Scientist: The target is a bacterial Fido domain-containing protein: MLISGAGHIPPPAERVLEKMEAFFRWYGAARGALHPVEFAARVHADFVNIHPFKDGNGRTARLIMNFELMRAGFPTVIVPVDARPDYYRNLDIAATQGDYLPFVMQIAELAQKSFAPYWALLGE

The starting design is a 79-residue minibinder: MKIKLFSNKDVTKEQLAGMEELRKDKAIPGPILVDFWIDEKTGDLFLIVSDKADEQTKKIIKLLYRKIAKLDGQKVEIN

In silico complex, binder last:
């Protein structure tokens, strides 16, 4: 759970379904309209902000994000332990301020690093 | 419950390795209620939903999958 804290109160079950339906409408409109990395990152951010499950929201969000990245031909993005403080902060910024740019930029940077081992071998 | 998301016949070895690293992510404690599996031969991606998941979680995952499958023009498979 990435945005859970003392001030976050999960919505009632019917409110969650309403928010998920709006999320799905946005999902359908945004796929193909946004750059794939931005789209995947925003999918992740909005999913965890809605927080539809009792447990596993972060894991599911990372799965869906990586599914959209793979679908668009991008490498899988892993958030390493040392990047997790920024990851949580950037998701909180998206949730509380509606500013997705820090999170999108973090995911884009991590996606570029997934190519680095291959290029490093070739460039040595 | 096992839900097929889509077939991706172009899944690369790097993408498979990355998903395996995602499975090893231990920063999030607690039971694994929603997971995934990739068939290396077909590139099919599956969501795996634990029998321990509550009914709301299962319902939301089915809605999510139906939306994704419709966008991809795929038939929905729910076990």
């Amino acid at each position: 759970m990435l945005i859970s804290g003392a001030g976050h109160i999960p919505p009632p079950a019917e409110r969650v379904l309403e928010k998920m339906e709006a999320f799905f409408r946005w999902y359908g409109a945004a796929r193909g309209a946004l750059h794939p990395v931005e789209f995947a990152a925003r999918v992740h951010a909005d999913f965890v902000n809605i927080h539809p499950f009792k447990d596993g929201n972060g894991r599911t969000a990372r799965l869906i994000m990586n599914f959209e990245l793979m679908r668009a031909g991008f490498p899988t993005v892993i958030v390493p332990v040392d990047a997790r403080p920024d990851y949580y902060r950037n998701l909180d910024i998206a949730a509380t301020q509606g500013d997705y740019l820090p999170f999108v930029m973090q995911i884009a940077e991590l996606a570029q690093k997934s190519f680095a081992p291959y290029w490093a071998l070739l460039g040595e | 419950m096992k839900i097929k998301l889509f077939s991706n016949k172009d899944v690369t070895k790097e993408q498979l390795a990355g998903m395996e690293e995602l499975r090893k992510d231990k920063a999030i404690p607690g039971p694994i209620l929603v997971d995934f599996w990739i068939d290396e031969k077909t590139g099919d991606l599956f969501l795996i939903v634990s029998d321990k998941a509550d009914e709301q979680t299962k319902k939301i995952i089915k809605l999510l999958y139906r939306k994704i499958a419709k966008l991809d023009g795929q038939k929905v498979e729910i076990n």

Where do they meet?

Colleague: Mostly on a hydrophobic face of the target that includes F24, F53, L63, F67, M70 and I78, with arginines such as R31, R59 and R71 around it. The binder covers it with two helices, several strands and their loops. All structures and shifts in binding here are computed predictions, not measurements. Each candidate is compared with the baseline, the best design so far.

Scientist: Binder Q56, in helix 2, hydrogen-bonds to the backbone of target P52. What does Q56→D do?

Colleague: The predicted effect is negative, and no reliable pose emerges. Aspartate is shorter and cannot donate that hydrogen bond, which may explain the loss.

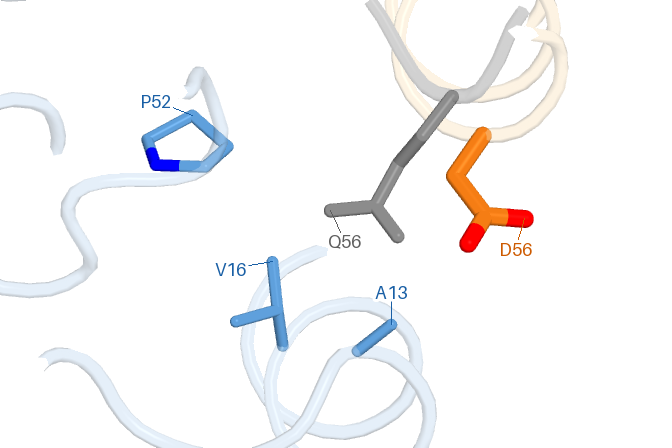
Q56→D, with the old side chain in gray, the new one in orange, and target A13, V16 and P52 in blue. Each close-up shows one of several predicted models, with close polar atoms joined by dashes; the text counts only contacts that most of the models share.

Scientist: Along the same helix, K67 lies against target F24. What about K67→F?

Colleague: Predicted binding is reduced. The binder's placement becomes uncertain, so I can only suggest that a rigid ring fits less easily here than lysine's flexible chain.

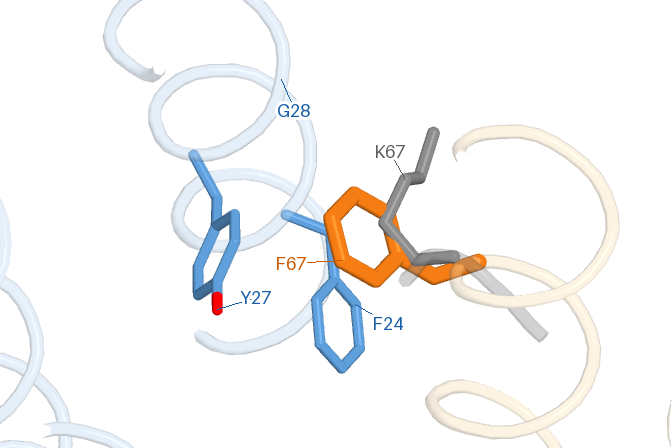
K67→F beside target F24, Y27 and G28.

Scientist: In helix 1, binder Q15 touches target M70 and hydrogen-bonds to the backbone of target F74. How does Q15→L fare?

Colleague: It is expected to reduce affinity greatly, and there is no dependable model of the complex. Leucine has no amide, so it probably leaves that backbone without a polar partner.

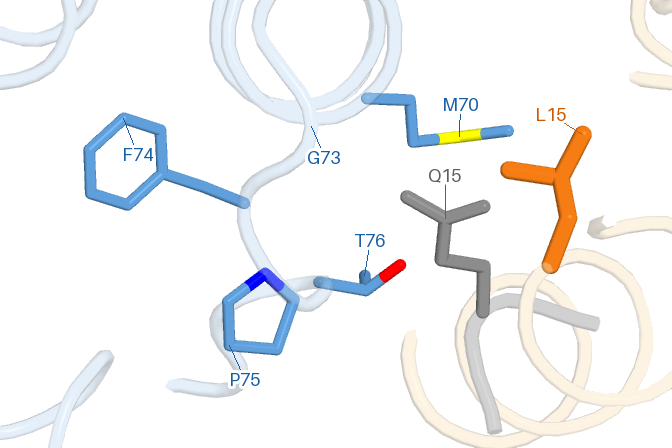
Q15→L laid onto the earlier design's pose, near target M70, F74 and T76.

Scientist: Binder V34, on strand 2, only grazes target F53, R59 and T60. And V34→D?

Colleague: The predicted effect is strongly positive, and this candidate becomes the baseline. D34 itself just brushes target R59, but binder L33 gains a backbone hydrogen bond to that arginine. Binder I32 moves from target R59 to F53, and binder L22 reaches target L63. A negative charge near the arginine may help settle the neighbouring loop, though no salt bridge appears.

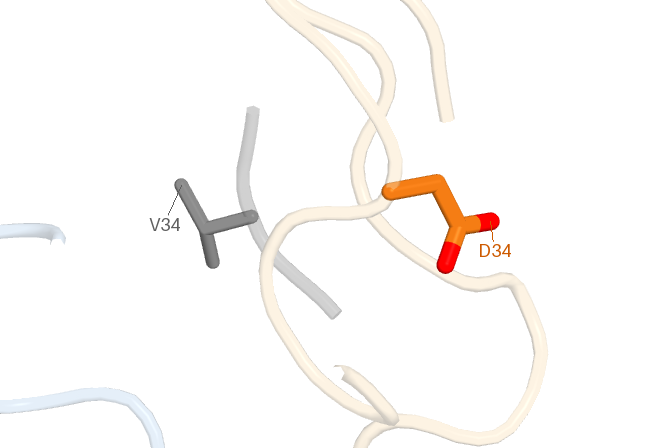
V34→D, with the old binder laid onto the new pose and no target residue close enough to draw.

Scientist: In this baseline, M19 of helix 1 lightly touches target L63, N66 and T76. What happens with M19→Y?

Colleague: Predicted binding is reduced. Tyrosine rests on target L63 and N66 and hydrogen-bonds to the backbone of N66 and F67, but binder R23 and L33 lose their backbone bonds to target R59. Accommodating the ring may disturb the fit elsewhere.

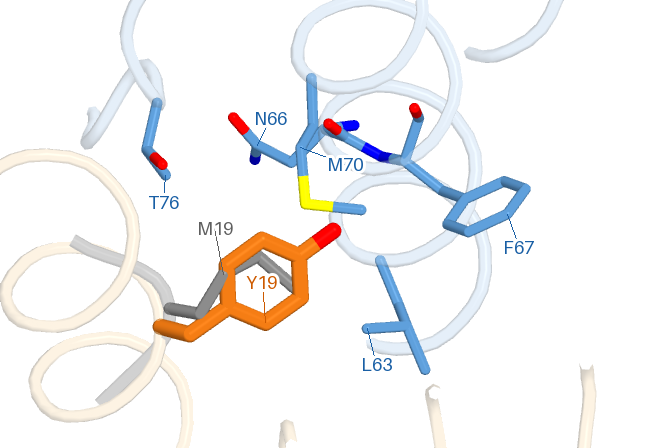
M19→Y among target L63, N66, F67 and M70.

Scientist: Binder L71, in helix 2, sits against target Y27, G28 and R31. What comes of L71→E?

Colleague: That change is expected to reduce affinity. Glutamate keeps only a faint contact with target R31. Despite the nearby arginines, nonpolar packing seems more useful here than an opposite charge.

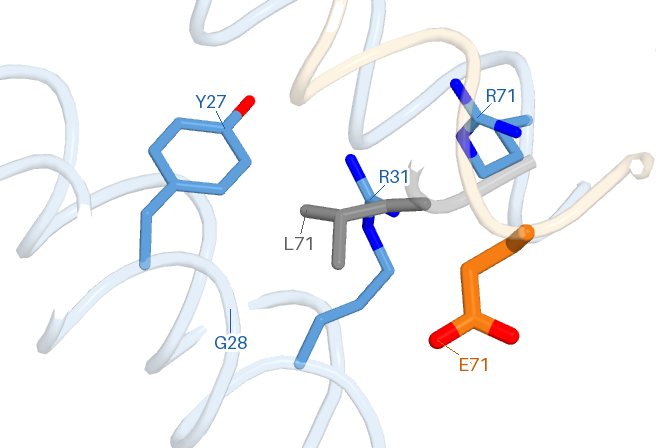
L71→E near target Y27, G28, R31 and R71.

Scientist: What about L22→V? This helix 1 leucine nestles among target R62, L63, N66 and I78.

Colleague: Predicted binding is sharply reduced, with no trustworthy pose. Valine is probably too short to span those residues, and it is also less suited to a helix.

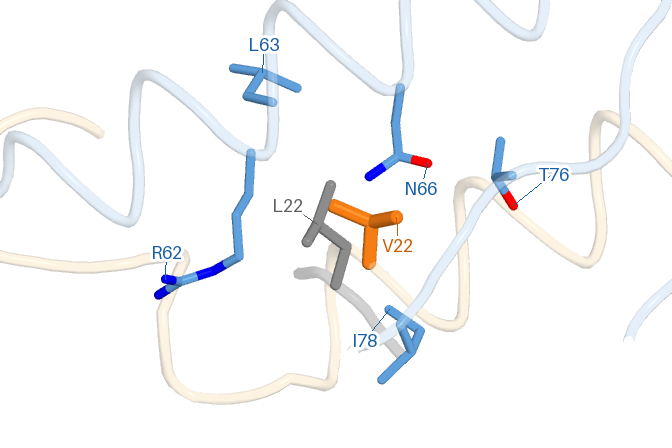
L22→V with target R62, L63, N66 and I78.

Scientist: Binder L47, on strand 3, makes only marginal contact with target L63. What does L47→G do?

Colleague: Its predicted effect is strongly negative. Glycine makes no lasting contact, and the interface rearranges, with binder F6 gaining target F67 while binder V11 loses target M70. Removing the side chain may leave a cavity and loosen the strand.

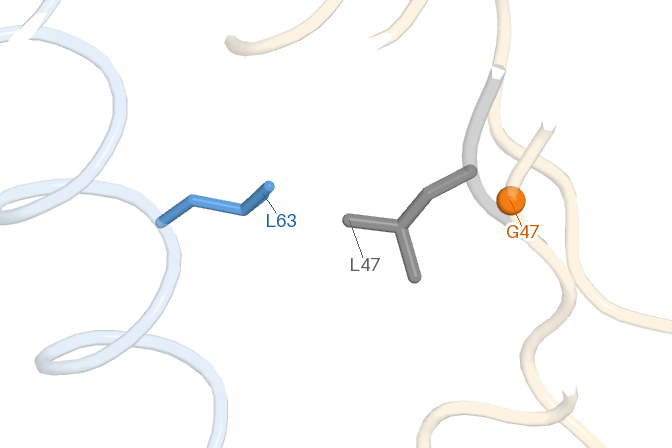
L47→G next to target L63.

Scientist: On the same strand, L45 rests on target F67. How about L45→I?

Colleague: Predicted binding is reduced. Isoleucine still meets that ring, but binder V11 and L22 lose target M70 and R62, respectively. Branching closer to the backbone may alter how the sheet sits.

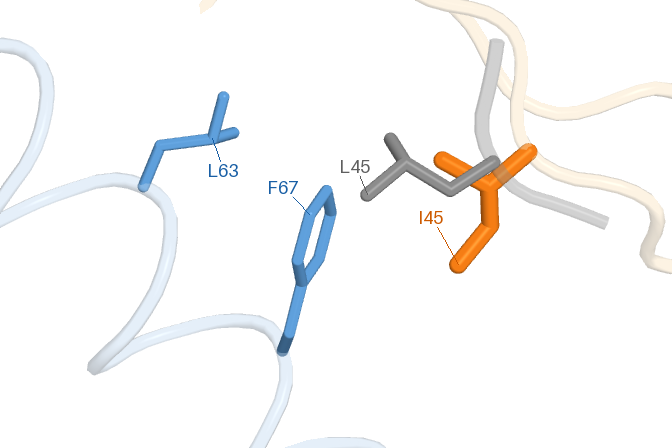
L45→I beside target L63 and F67.

Scientist: Binder R23, in helix 1, hydrogen-bonds through its backbone to target R59. And R23→T?

Colleague: This is expected to reduce affinity substantially, and the complex cannot be placed with confidence. A backbone bond needs no particular side chain, so the contact doesn't explain it. Threonine may weaken the helix.

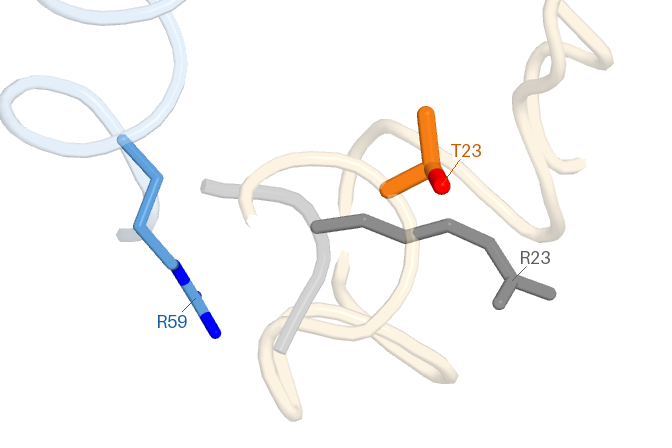
R23→T near target R59.

Scientist: In helix 2, binder L64 contacts target F24 and I64. What follows from L64→F?

Colleague: The predicted effect is negative. The ring keeps both partners and adds target F23, but binder I68 loses target F67 and binder L71 loses target R31. The extra bulk may lift the end of the helix.

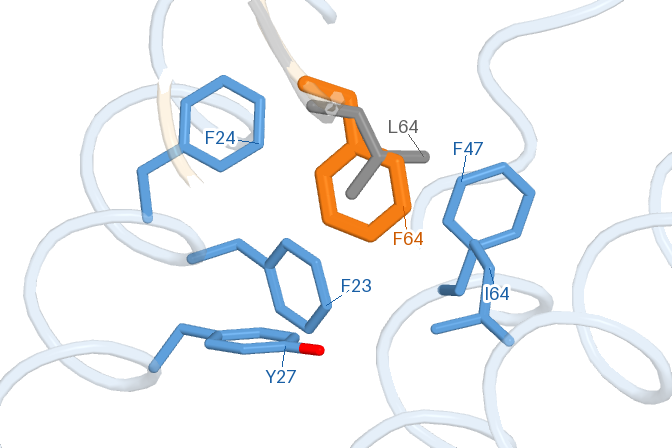
L64→F among target F23, F24, Y27, F47 and I64.

Scientist: Back at binder L45, against target F67, what does L45→V give?

Colleague: Reduced predicted binding. Valine keeps the contact, and binder F6 gains target F67, M70 and R71, while binder V11, Q15 and L22 lose contacts. Valine and isoleucine both branch at the beta carbon, which suggests that leucine's shape matters.

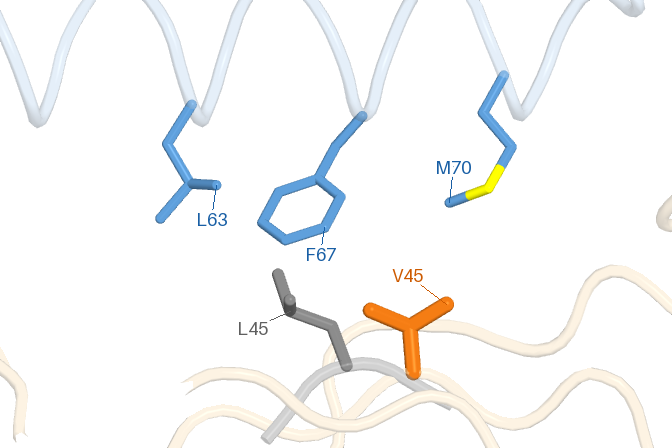
L45→V with target L63, F67 and M70.

Scientist: Binder G18, in helix 1, skims target T76 and I78. How does G18→Q do?

Colleague: Predicted binding is greatly reduced. Glutamine presses against target T76, and binder Q15 loses its hydrogen bonds to target F74 and T76. Glycine probably lets the helix approach more closely.

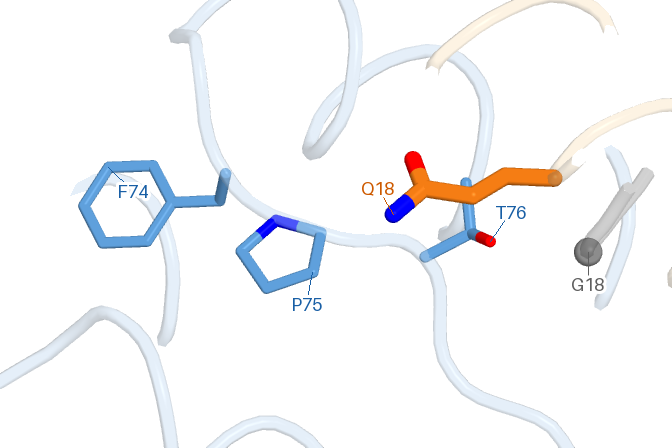
G18→Q beside target F74, P75 and T76.

Scientist: The binder's loop residue I32 leans on target F53. What about I32→G?

Colleague: It is expected to reduce affinity. Glycine has no stable contact, so the likely cost is lost packing on the ring, perhaps along with a floppier loop.

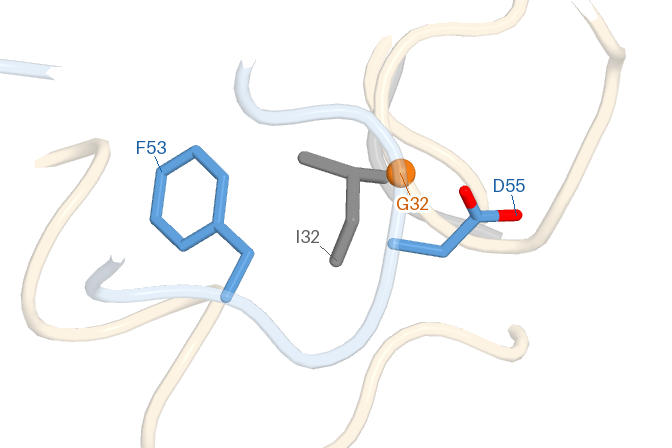
I32→G near target F53 and D55.

Scientist: And L47→V, where the binder's leucine grazes target L63?

Colleague: Predicted binding is improved, so V47 joins D34 in the baseline. Valine touches target L63 just as lightly, while binder L33 gains packing on target R59. The contacts explain little, but valine favors strands and may supply support that glycine cannot, with less bulk than leucine.

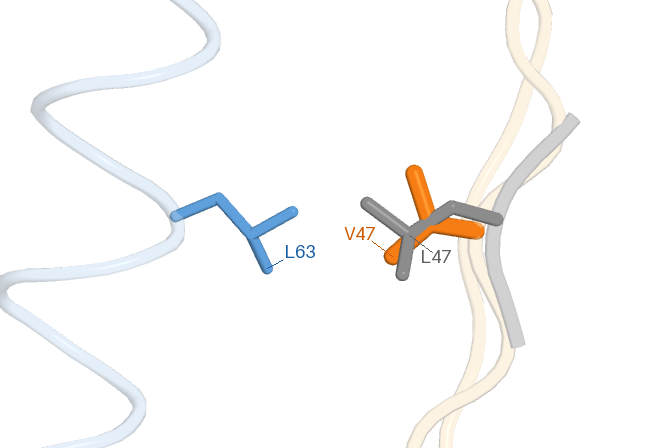
L47→V next to target L63.

Scientist: Binder F36, on strand 2, lies against target R59 and L63. What does F36→I do?

Colleague: Here the predicted effect is strongly negative. Isoleucine retains target L63 but not R59, and binder K9 loses target R71. The broad ring likely fills space that isoleucine cannot.

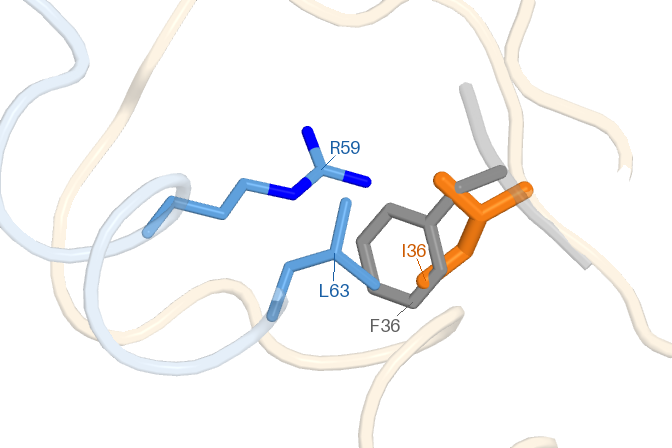
F36→I with target R59 and L63.

Scientist: Binder V49, on strand 3, has no consistent contact with the target. How about V49→Y?

Colleague: That is expected to enhance affinity, and it enters the baseline. Tyrosine hydrogen-bonds to target T60, probably spanning a gap too wide for valine. Binder I28 and V47 gain packing on target Y88 and L63, respectively, and binder I32 gains a backbone bond to target D55, although binder R23 loses its bond to target R59.

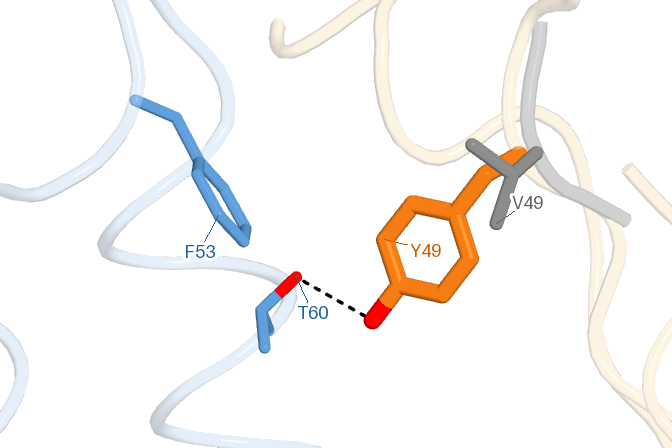
V49→Y beside target F53 and T60.

Scientist: K26, in a binder loop, also lacks a regular partner on the target. What happens with K26→L?

Colleague: Predicted binding is essentially unchanged, so the baseline keeps lysine. Leucine contacts target R59 and R62, and its backbone bonds to R59. However, binder Q15 loses its bond to target F74 and binder I28 leaves target Y88, so gains and losses may cancel.

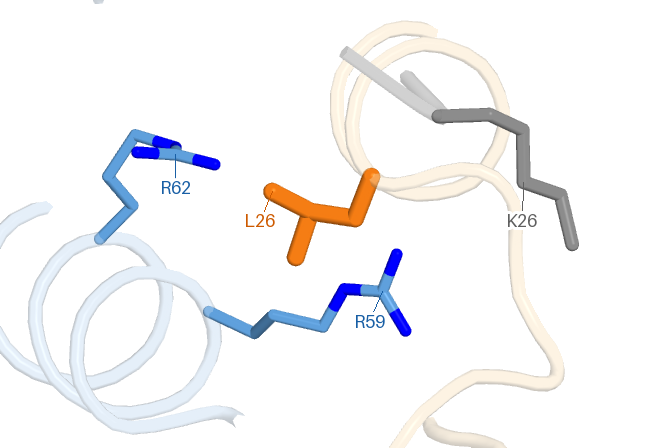
K26→L near target R59 and R62.

Scientist: Binder I60, in helix 2, is tucked against target L17, M20, P52 and F53. And I60→N?

Colleague: The predicted effect is about neutral, and isoleucine stays. Asparagine gives up target L17 and M20, keeps P52 and F53, and hydrogen-bonds to the P52 backbone. That bond may offset the lost packing.

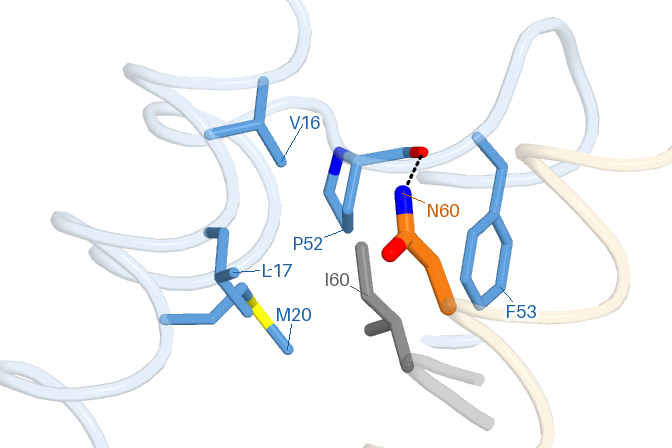
I60→N among target L17, M20, P52 and F53.

Scientist: Which candidate is best overall?

Colleague: The one carrying V34→D + L47→V + V49→Y, whose predicted binding is greatly improved over the start, with a confidently modelled interface. Its sequence is: MKIKLFSNKDVTKEQLAGMEELRKDKAIPGPILDDFWIDEKTGDLFVIYSDKADEQTKKIIKLLYRKIAKLDGQKVEIN

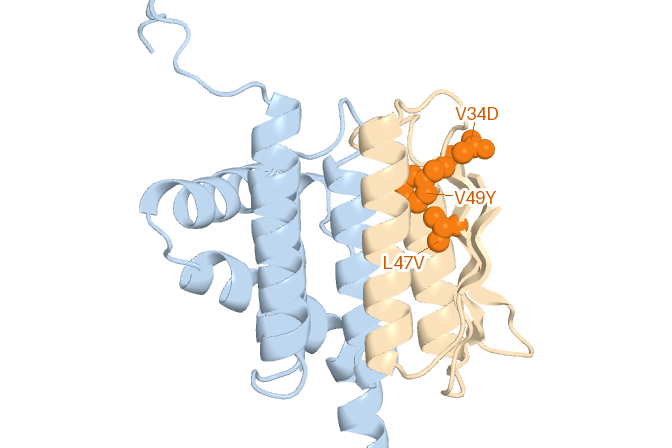
The whole final complex, with the target pale blue, the binder pale orange, and the side chains from V34→D + L47→V + V49→Y as orange spheres.

Scientist: So what does this target want from a binder?

Colleague: The predictions favor closely fitted hydrophobic side chains: binder L22 against target R62 and I78, binder F36 on target L63, binder L45 on target F67, and binder I32 on target F53. Along helix 2, they favor leucines at 64 and 71 and lysine at 67, covering target F24 and Y27.

Among polar residues, they favor aspartate at 34 near target R59, tyrosine at 49 reaching target T60, and glutamines at 15 and 56 bonding to the target's backbone. Binder D25 and D72 form modelled salt bridges with target arginines, though no candidate tests them. Binder position 47 does best with a compact valine, 18 with glycine and 23 with arginine, while 26 tolerates leucine and 60 asparagine.

The predictions argue against shrinking binder L22 or F36, stripping 32 or 47 to glycine, adding bulk at 18, 19 or 64, beta-branching at 45, and placing an acid at 56 or 71. A side chain that gains contacts can still lower predicted affinity, so each change has to be judged across the whole interface.